# Tuning a nanobody against a YtkA-like domain

How does a binder cover a surface that is both oily and charged? The target, a YtkA-like domain-containing protein from Roseobacteraceae, offers a face of β-strands where aliphatic side chains lie near an arginine and an aspartate, bordered by loops carrying tyrosine, leucine and polar residues. A nanobody has to shield the hydrophobic parts from water without burying polar groups that have no partner.

Target sequence: MILAAIVSLASSVSADACSGYGEPVVSELQGAPDAYVIVNDVPLSQPFSLRFTVCGEVPVTGIQVDAMMPAHQHGMNYDPSVTDLGLGVFDVHGMLFHMPGIWEVRFDITVGDLTFPYIHRITLR

Starting nanobody: QVQLQESGGGLVQAGGSLRLSCAASGSISSFIFMGWYRQAPGKQREFVAISFGGSSSEAGSVKGRFTISRDNAKNTVYLQMNSLEPEDTAVYYCNVWTPNDNYWGQGTQVTVSA

Co-folded model of the target and the binder:
């Protein structure tokens, strides 16, 4: 019975694997996989790292990360680098916020032919 | 707070094996990230292996030679390192991520002689 297989799959997958692994990150697109971010200290004008996790057994084929200040209409001076750790886990290195204020970090995740944008806001004092 | 204690590093000839251990003190759930990173002299720290949610992944450069494993009863993660090459010479760091923070061990030196 198809229903029995679906129930078994659902009980073993996405929500349990990722819950508690950081702050939820919102996507505006319906159907986007759940995602979480861990950001520790964010120093002014010094590099920092974060960890972005896409929940479940989602076959992510691409990721792009950038950030900008909506109030000032400008972003980071340098692109960060991303390391794919497997299991939907990505380390992002070389993030740098050169001004205090609200920064909007955007993660663009590619799954097959689809791209899911995720937005996380960080206030740097 | 999580405290990490690495062991098992040392000097080994090329082709040899070492097993690194990282014991975490305190209570750690089976769903946190535990992993290994390494830093060779003059290079940036790089990913080696991660264990998460009962699954594991190793970096491409060590896949097939290194294996991460976990013993939840002992709160310990292991890195089995086989077919070691001089390019594997580095300080190996245990890394644990919780929902609120991450923790690094002090590192253990692995030296692979030709």
């Amino acid at each position: 019975m198809i229903l029995a297989a679906i129930v078994s799959l659902a009980s073993s997958v996405s929500a349990d694997a990722c819950s508690g692994y950081g702050e939820p990150v919102v996507s505006e697109l319906q159907g986007a996989p759940d995602a979480y971010v861990i950001v520790n200290d964010v120093p002014l004008s010094q590099p920092f790292s974060l960890r972005f996790t896409v929940c479940g057994e989602v076959p992510v084929t691409g990721i792009q990360v950038d950030a900008m200040m909506p109030a000032h209409q400008h972003g980071m001076n340098y692109d960060p680098s991303v390391t794919d750790l497997g299991l939907g886990v990505f380390d992002v290195h070389g993030m740098l916020f050169h001004m205090p204020g609200i920064w909007e970090v955007r993660f663009d995740i590619t799954v097959g032919d689809l791209t899911f944008p995720y937005i996380h806001r960080i206030t740097l004092r | 707070q999580v405290q990490l204690q690495e062991s098992g590093g040392g000097l080994v000839q090329a082709g040899g094996s070492l097993r690194l251990s990282c014991a975490a003190s305190g209570s750690i759930s089976s769903f946190i990230f535990m992993g290994w990173y390494r830093q060779a002299p003059g290079k940036q720290r790089e990913f080696v292996a991660i264990s998460f949610g009962g699954s594991s992944s190793e970096a491409g450069s060590v896949k097939g030679r290194f294996t991460i494993s976990r013993d939840n009863a002992k709160n310990t993660v292991y890195l089995q390192m086989n077919s070691l090459e001089p390019e594997d010479t580095a300080v190996y760091y245990c890394n644990v991520w919780t929902p609120n923070d991450n923790y690094w061990g002090q590192g253990t030196q692995v030296t692979v002689s030709a």

Every structure and every effect on binding described here comes from computation, not experiment. Numbering runs sequentially along each chain and follows no antibody scheme. All mutations are in the binder, and each variant is compared with the reference, the best design up to that point.

## Contacts with the strand face

Binder Ser57, in CDR2, hydrogen-bonds to the backbone of target Leu85 and rests against Leu87. Is S57G predicted to help or harm binding?

Result: It harms predicted binding greatly, and the complex can no longer be modelled with confidence. Glycine has no hydroxyl and makes the backbone more flexible, so it probably removes an anchor. The starting design remains the reference.

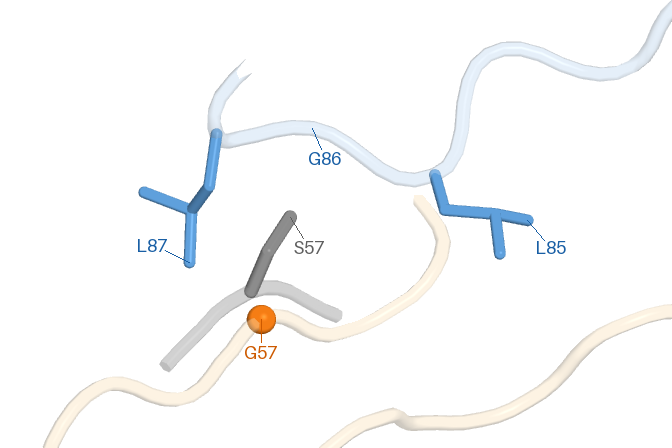
S57G beside target Leu85, Gly86 and Leu87, with the old side chain gray, the new one orange and target residues blue, as in all the close-ups. In every panel, a dashed line is a polar contact in that particular model; the text follows the consensus of the predictions, so the two can differ.

Binder Trp97, in CDR3, lies against target Ile38 and Arg51. Is the W97Y variant worth pursuing for binding?

Result: No, it is predicted to bind far worse, with no reliable placement on the target. Tyrosine's smaller ring probably cannot cover both the isoleucine and the long arginine side chain as the indole does.

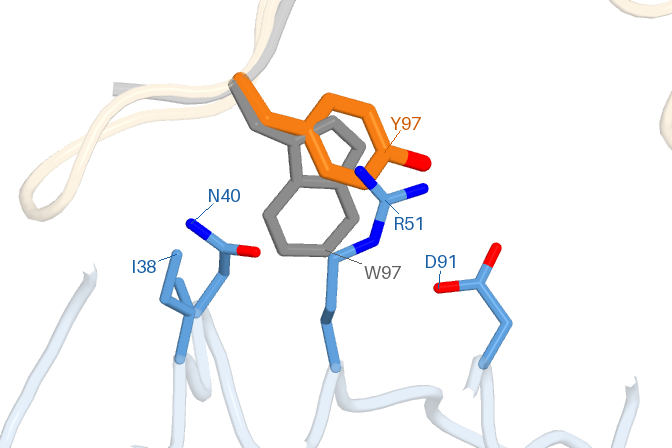
W97Y laid onto the earlier design's pose, near target Ile38, Asn40, Arg51 and Asp91.

In CDR1, binder Phe31 contacts target Tyr21 and hydrogen-bonds to it through the backbone. In CDR3, Asn95 only grazes target Arg51. Should F31Y + N95R make the binder stickier?

Result: No, it is modelled as less sticky, and its position becomes uncertain. A new arginine near target Arg51 could be repelled, but the added hydroxyl at position 31 may also matter.

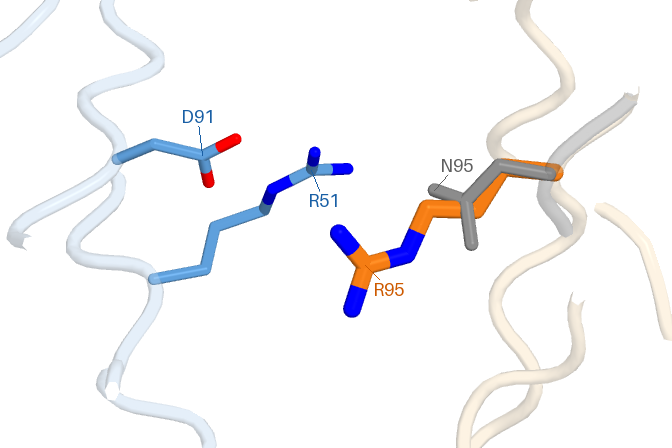
N95R laid onto the earlier design's pose, near target Arg51 and Asp91.

Binder Asp101, further along CDR3, has only a faint contact with target Asn40. If the D101P variant were made, would it be expected to lose grip?

Result: Yes, its predicted grip loosens sharply, and no dependable pose emerges. So light a contact hardly explains the loss. Proline restricts the backbone and lacks an amide hydrogen, which may distort the loop.

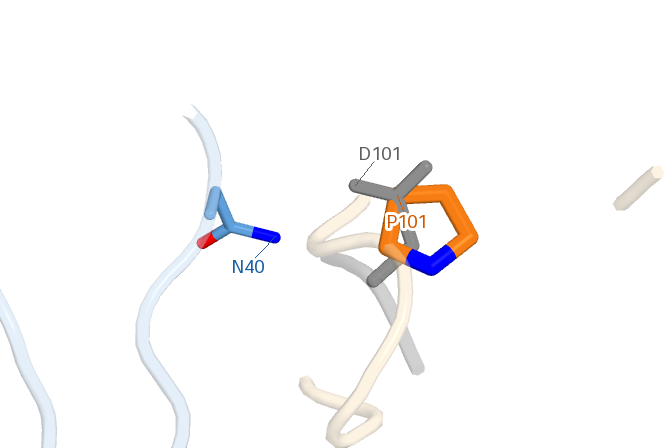
D101P laid onto the earlier design's pose, near target Asn40.

## CDR2 and the tip of CDR3

Binder Phe52, in CDR2, touches target Tyr21, Leu87 and Val89, while Thr98 in CDR3 brushes Ile38. Is F52V + T98S predicted to help or harm?

Result: It helps predicted binding and becomes the reference. Val52 keeps only the Tyr21 contact, and Ser98 lightly touches Ile38 and Asn40. Smaller side chains may let the loops settle more comfortably, though neither mutation can be credited alone.

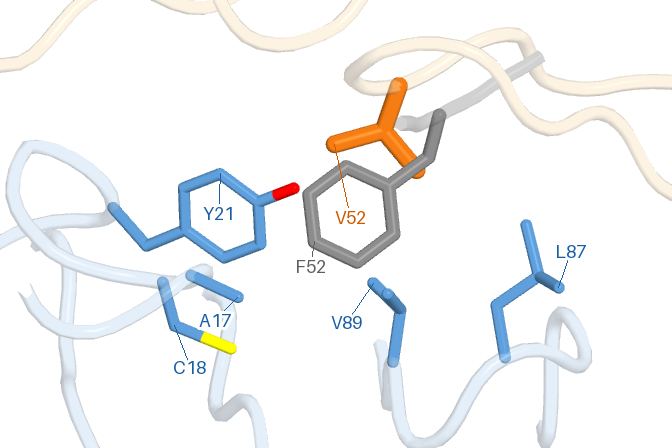
F52V with target Ala17, Cys18, Tyr21, Leu87 and Val89.

Binder Pro99, in CDR3, makes a backbone hydrogen bond to target Asn40. Is P99L worth pursuing?

Result: Yes, it is predicted to bind better, and it joins the reference. Leu99 now packs against target Ile38, while the Asn40 bond drops out and binder Ile32 loses touch with target Gly20. A good hydrophobic fit, perhaps helped by a freer backbone, seems to outweigh those losses.

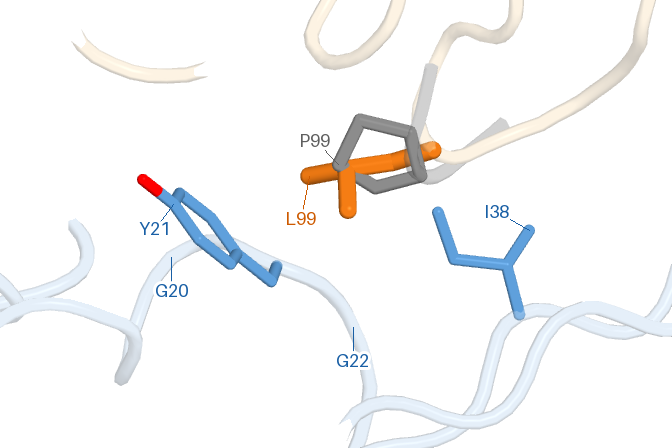
P99L with target Gly20, Tyr21, Gly22 and Ile38.

Back in CDR2, binder Ile50 sits against target Leu85, and Gly53 just reaches Tyr21. Should I50W + G53I make the binder stickier?

Result: No, it is computed to be far less sticky, and no trustworthy complex is found. Both mutations add bulk, so crowding is plausible, as is strain from replacing a loop glycine.

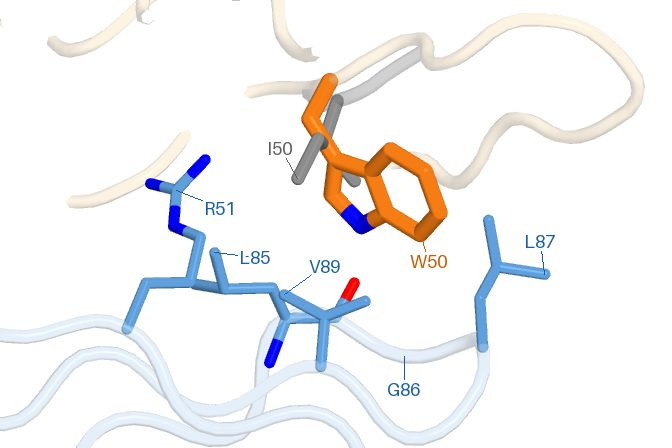
I50W laid onto the earlier design's pose, near target Arg51, Leu85, Gly86, Leu87 and Val89.

Binder Leu99 currently nestles against target Ile38. Would an L99F variant be expected to lose grip?

Result: Yes, its modelled grip loosens, so leucine stays. Phe99 meets target Gly22 instead of Ile38, and binder Ser57 loses contact with target Gly86. The flat ring apparently fits this spot less well than leucine does.

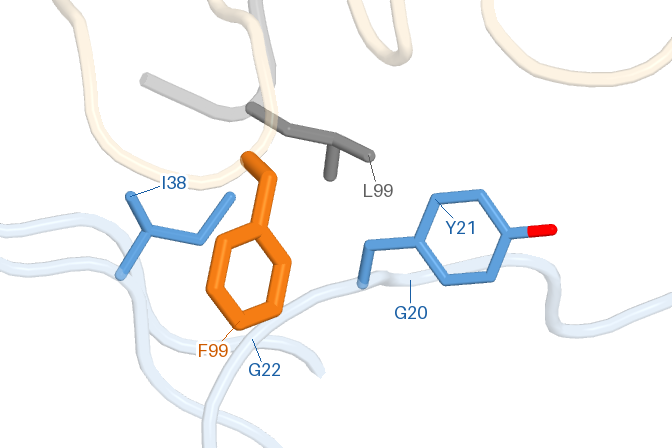
L99F with target Gly20, Tyr21, Gly22 and Ile38.

## Around the target's tyrosine and leucine loops

Binder Ser56, in CDR2, only skims target Leu87. Is S56N predicted to help or harm?

Result: Neither, really. Predicted binding is about the same, and the reference keeps serine. Asn56 skims Leu87 too, suggesting that this peripheral position accepts either small polar residue.

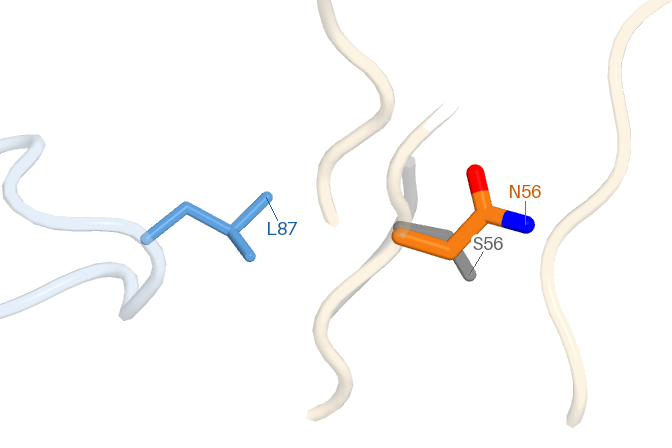
S56N beside target Leu87.

Binder Ile32, in CDR1, leans on target Tyr21. Is I32F worth pursuing?

Result: No, it is predicted to bind worse. Phe32 contacts target Gly20 instead, and binder Leu99 also gains a contact there. Glycine has no side chain to bury, so it is probably a poor exchange for the tyrosine.

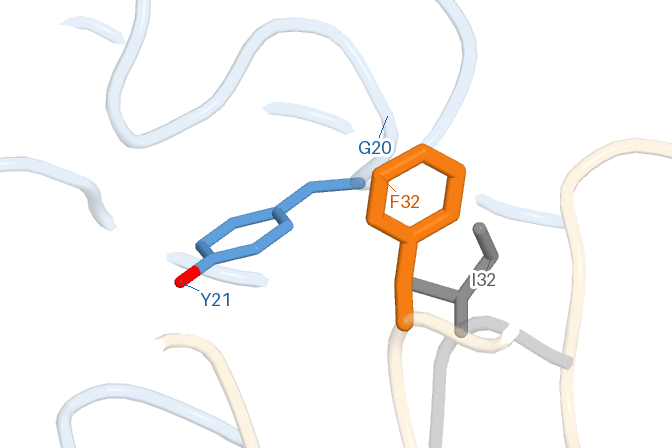
I32F with target Gly20 and Tyr21.

Binder Ser55, in CDR2, rests on target Leu87, and Asp101 in CDR3 still makes little contact with Asn40. Should S55D + D101G make the binder stickier?

Result: No, it is modelled as much less sticky, and its placement is unreliable. A carboxylate pressed against leucine would be costly to strip of water, and glycine could loosen CDR3. This variant cannot separate the two effects.

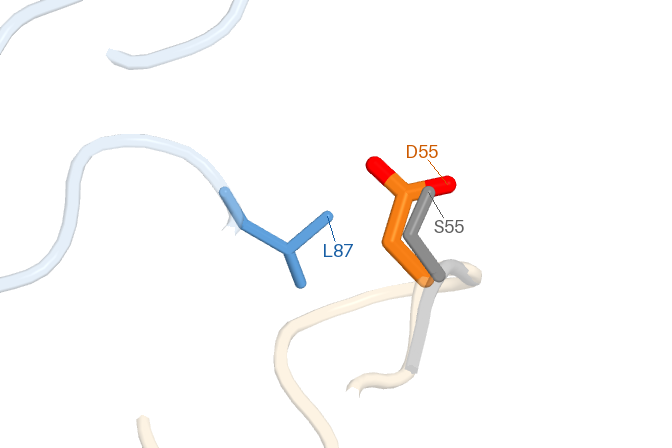
S55D laid onto the earlier design's pose, near target Leu87.

Binder Val52 touches target Tyr21, and Leu99 touches Ile38. Would V52F + L99V be expected to loosen the grip?

Result: Yes, the predicted grip loosens greatly. Phe52 reaches target Tyr21, Thr53, Leu87 and Val89, but binder Phe33 loses its Tyr21 contact, and Val99 hardly reaches Ile38. The restored ring may displace a neighbor, valine may be too short, or both. More contacts at one position need not improve the whole interface.

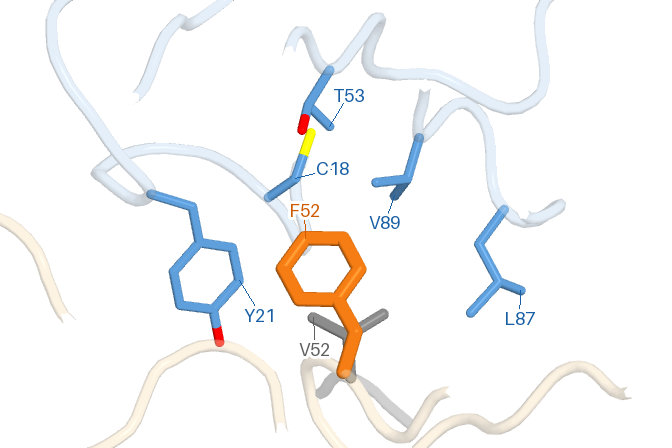
V52F with target Cys18, Tyr21, Thr53, Leu87 and Val89.

Binder Phe33, in CDR1, sits among target Tyr21, Ile38, Arg51 and Val89, while Asn100 in CDR3 grazes Asn40. Is F33W + N100R predicted to help or harm?

Result: It harms predicted binding severely, leaving the pose in doubt. Such an enclosed position may have no room for tryptophan, although the new arginine could also be responsible.

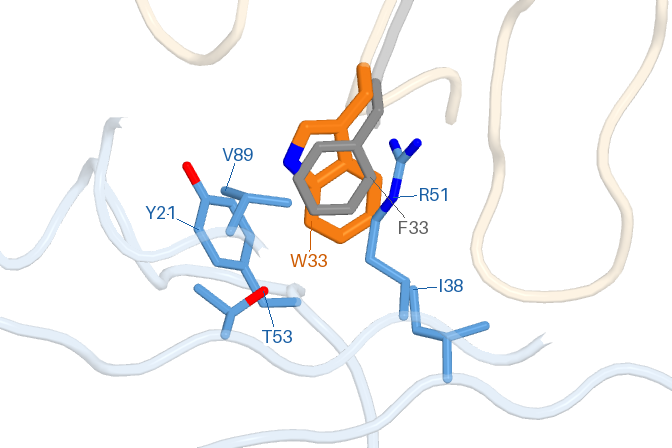
F33W with target Tyr21, Ile38, Arg51, Thr53 and Val89.

Binder Ser57 bonds to the backbone of target Leu85 and touches Gly86 and Leu87, while Leu99 lies on Ile38. Is S57T + L99I worth pursuing?

Result: No, it is predicted to bind worse. Thr57 keeps the packing but loses the hydrogen bond, and Ile99 shifts to target Gly22. Both new side chains branch close to the backbone, and either may spoil a geometry that the original residue satisfies.

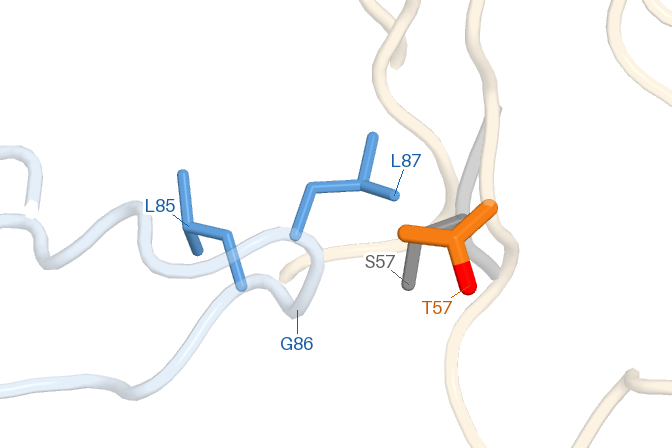
S57T beside target Leu85, Gly86 and Leu87.

## The rim of the interface

Binder Ser55 still lies against target Leu87. Should S55R make the binder stickier?

Result: Yes, it is computed to be stickier, and it becomes the reference. Arg55 also packs on Leu87. Unlike aspartate, arginine can lay a hydrocarbon stem on leucine while keeping its charge in water, and the nearby target Glu57 may favor a positive charge.

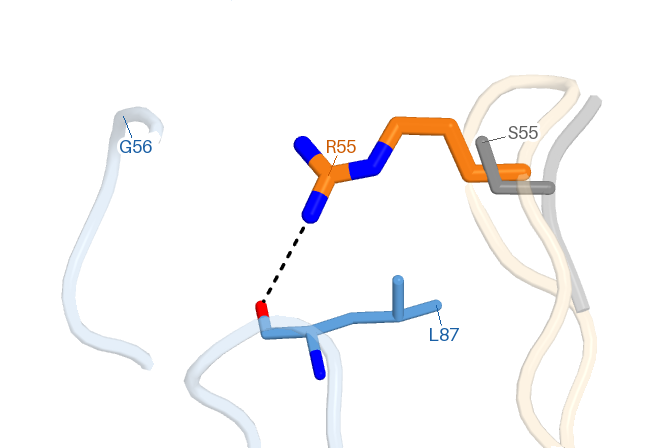
S55R with target Gly56 and Leu87.

Binder Asp101 remains in glancing contact with target Asn40. Would D101G by itself be expected to loosen the grip?

Result: No, the predicted grip stays about the same, and the reference keeps aspartate. Gly101 touches Asn40 just as lightly. The side chain seems dispensable, which supports a backbone explanation for D101P. It also points to S55D as the likelier problem in S55D + D101G.

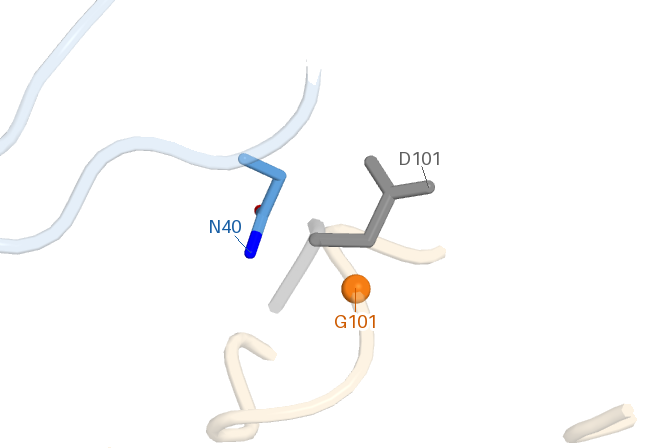
D101G near target Asn40.

Binder Ser98, in CDR3, makes only slight contact with target Ile38. Is S98A predicted to help or harm?

Result: Neither, as modelled binding is essentially unchanged, and serine stays. Ala98 makes the same slight contact, so the hydroxyl appears to contribute little.

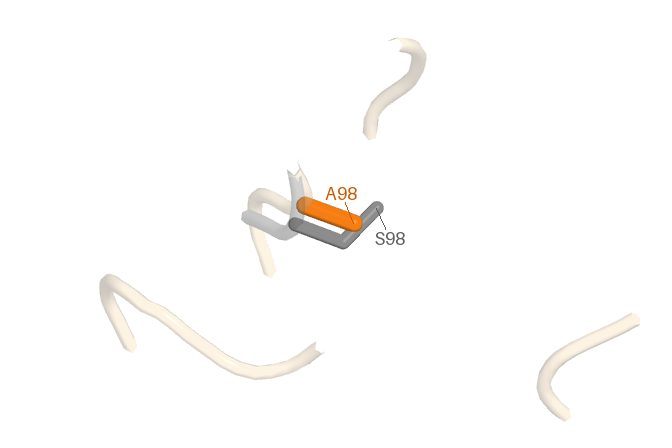
S98A, with no target residue close enough to be drawn.

Binder Ile28, in CDR1, has no consistent contact with the target, and Asn100 in CDR3 brushes target Asn40. Is I28T + N100S worth pursuing?

Result: Yes, it is predicted to bind better and becomes the reference. Thr28 stays clear of the target and Ser100 still only brushes Asn40, so their own contacts do not explain the gain. Elsewhere, binder Val52 reaches target Leu87, and Trp97 gains a hydrogen bond to Asn40 and packing against Asp91. The loops may be seated differently, through either mutation or both.

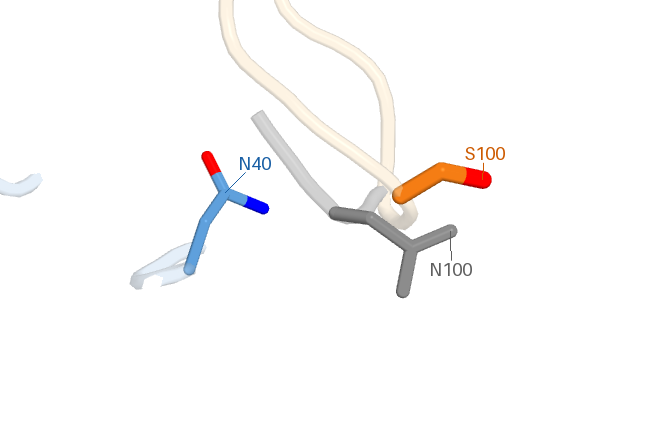
N100S near target Asn40.

## The whole interface

The best design carries I28T + F52V + S55R + T98S + P99L + N100S. It is predicted to bind far better than the starting nanobody, and its interface is modelled with confidence.

Final nanobody: QVQLQESGGGLVQAGGSLRLSCAASGSTSSFIFMGWYRQAPGKQREFVAISVGGRSSEAGSVKGRFTISRDNAKNTVYLQMNSLEPEDTAVYYCNVWSLSDNYWGQGTQVTVSA

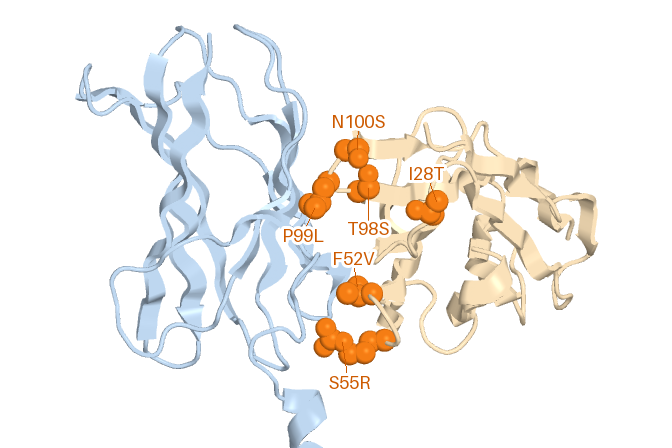
The final complex, with the target pale blue, the binder pale orange and side chains that differ from the start as orange spheres.

On the strand face, the predictions favor two aromatic side chains. Binder Phe33 spans target Tyr21, Ile38, Arg51, Thr53 and Val89, while Trp97 covers Ile38, Ser49, Leu50, Arg51 and Asp91. Framework Tyr37 hydrogen-bonds to the target's charged Arg51 and Asp91, and binder Phe47 and Ile50 cover target Leu85. Tyr37 and Phe47 are never varied, so their importance is inferred from contacts alone.

Around that core, the predictions favor aliphatic residues of the right shape: binder Ile32 and Val52 against target Tyr21, and Leu99 against Ile38. Binder Ser57 supplies a hydrogen bond to the backbone of target Leu85. Arg55 rests on target Leu87 and, in the final model, forms a salt bridge with Glu57. Target Asn40 is met by hydrogen bonds from binder Trp97 and the backbones of Ser98, Leu99 and Asn102.

The predictions disfavor glycine at binder position 57, tyrosine at 97, proline at 101 and phenylalanine at 32 or 99. With less certainty, because they appear only in pairs of mutations, they also argue against aspartate at 55, arginine at 95, threonine at 57, valine or isoleucine at 99, and extra bulk at 33, 50, 52 or 53. Positions 56, 98 and 101 tolerate the small residues tried there, with no predicted gain from S56N, S98A or D101G.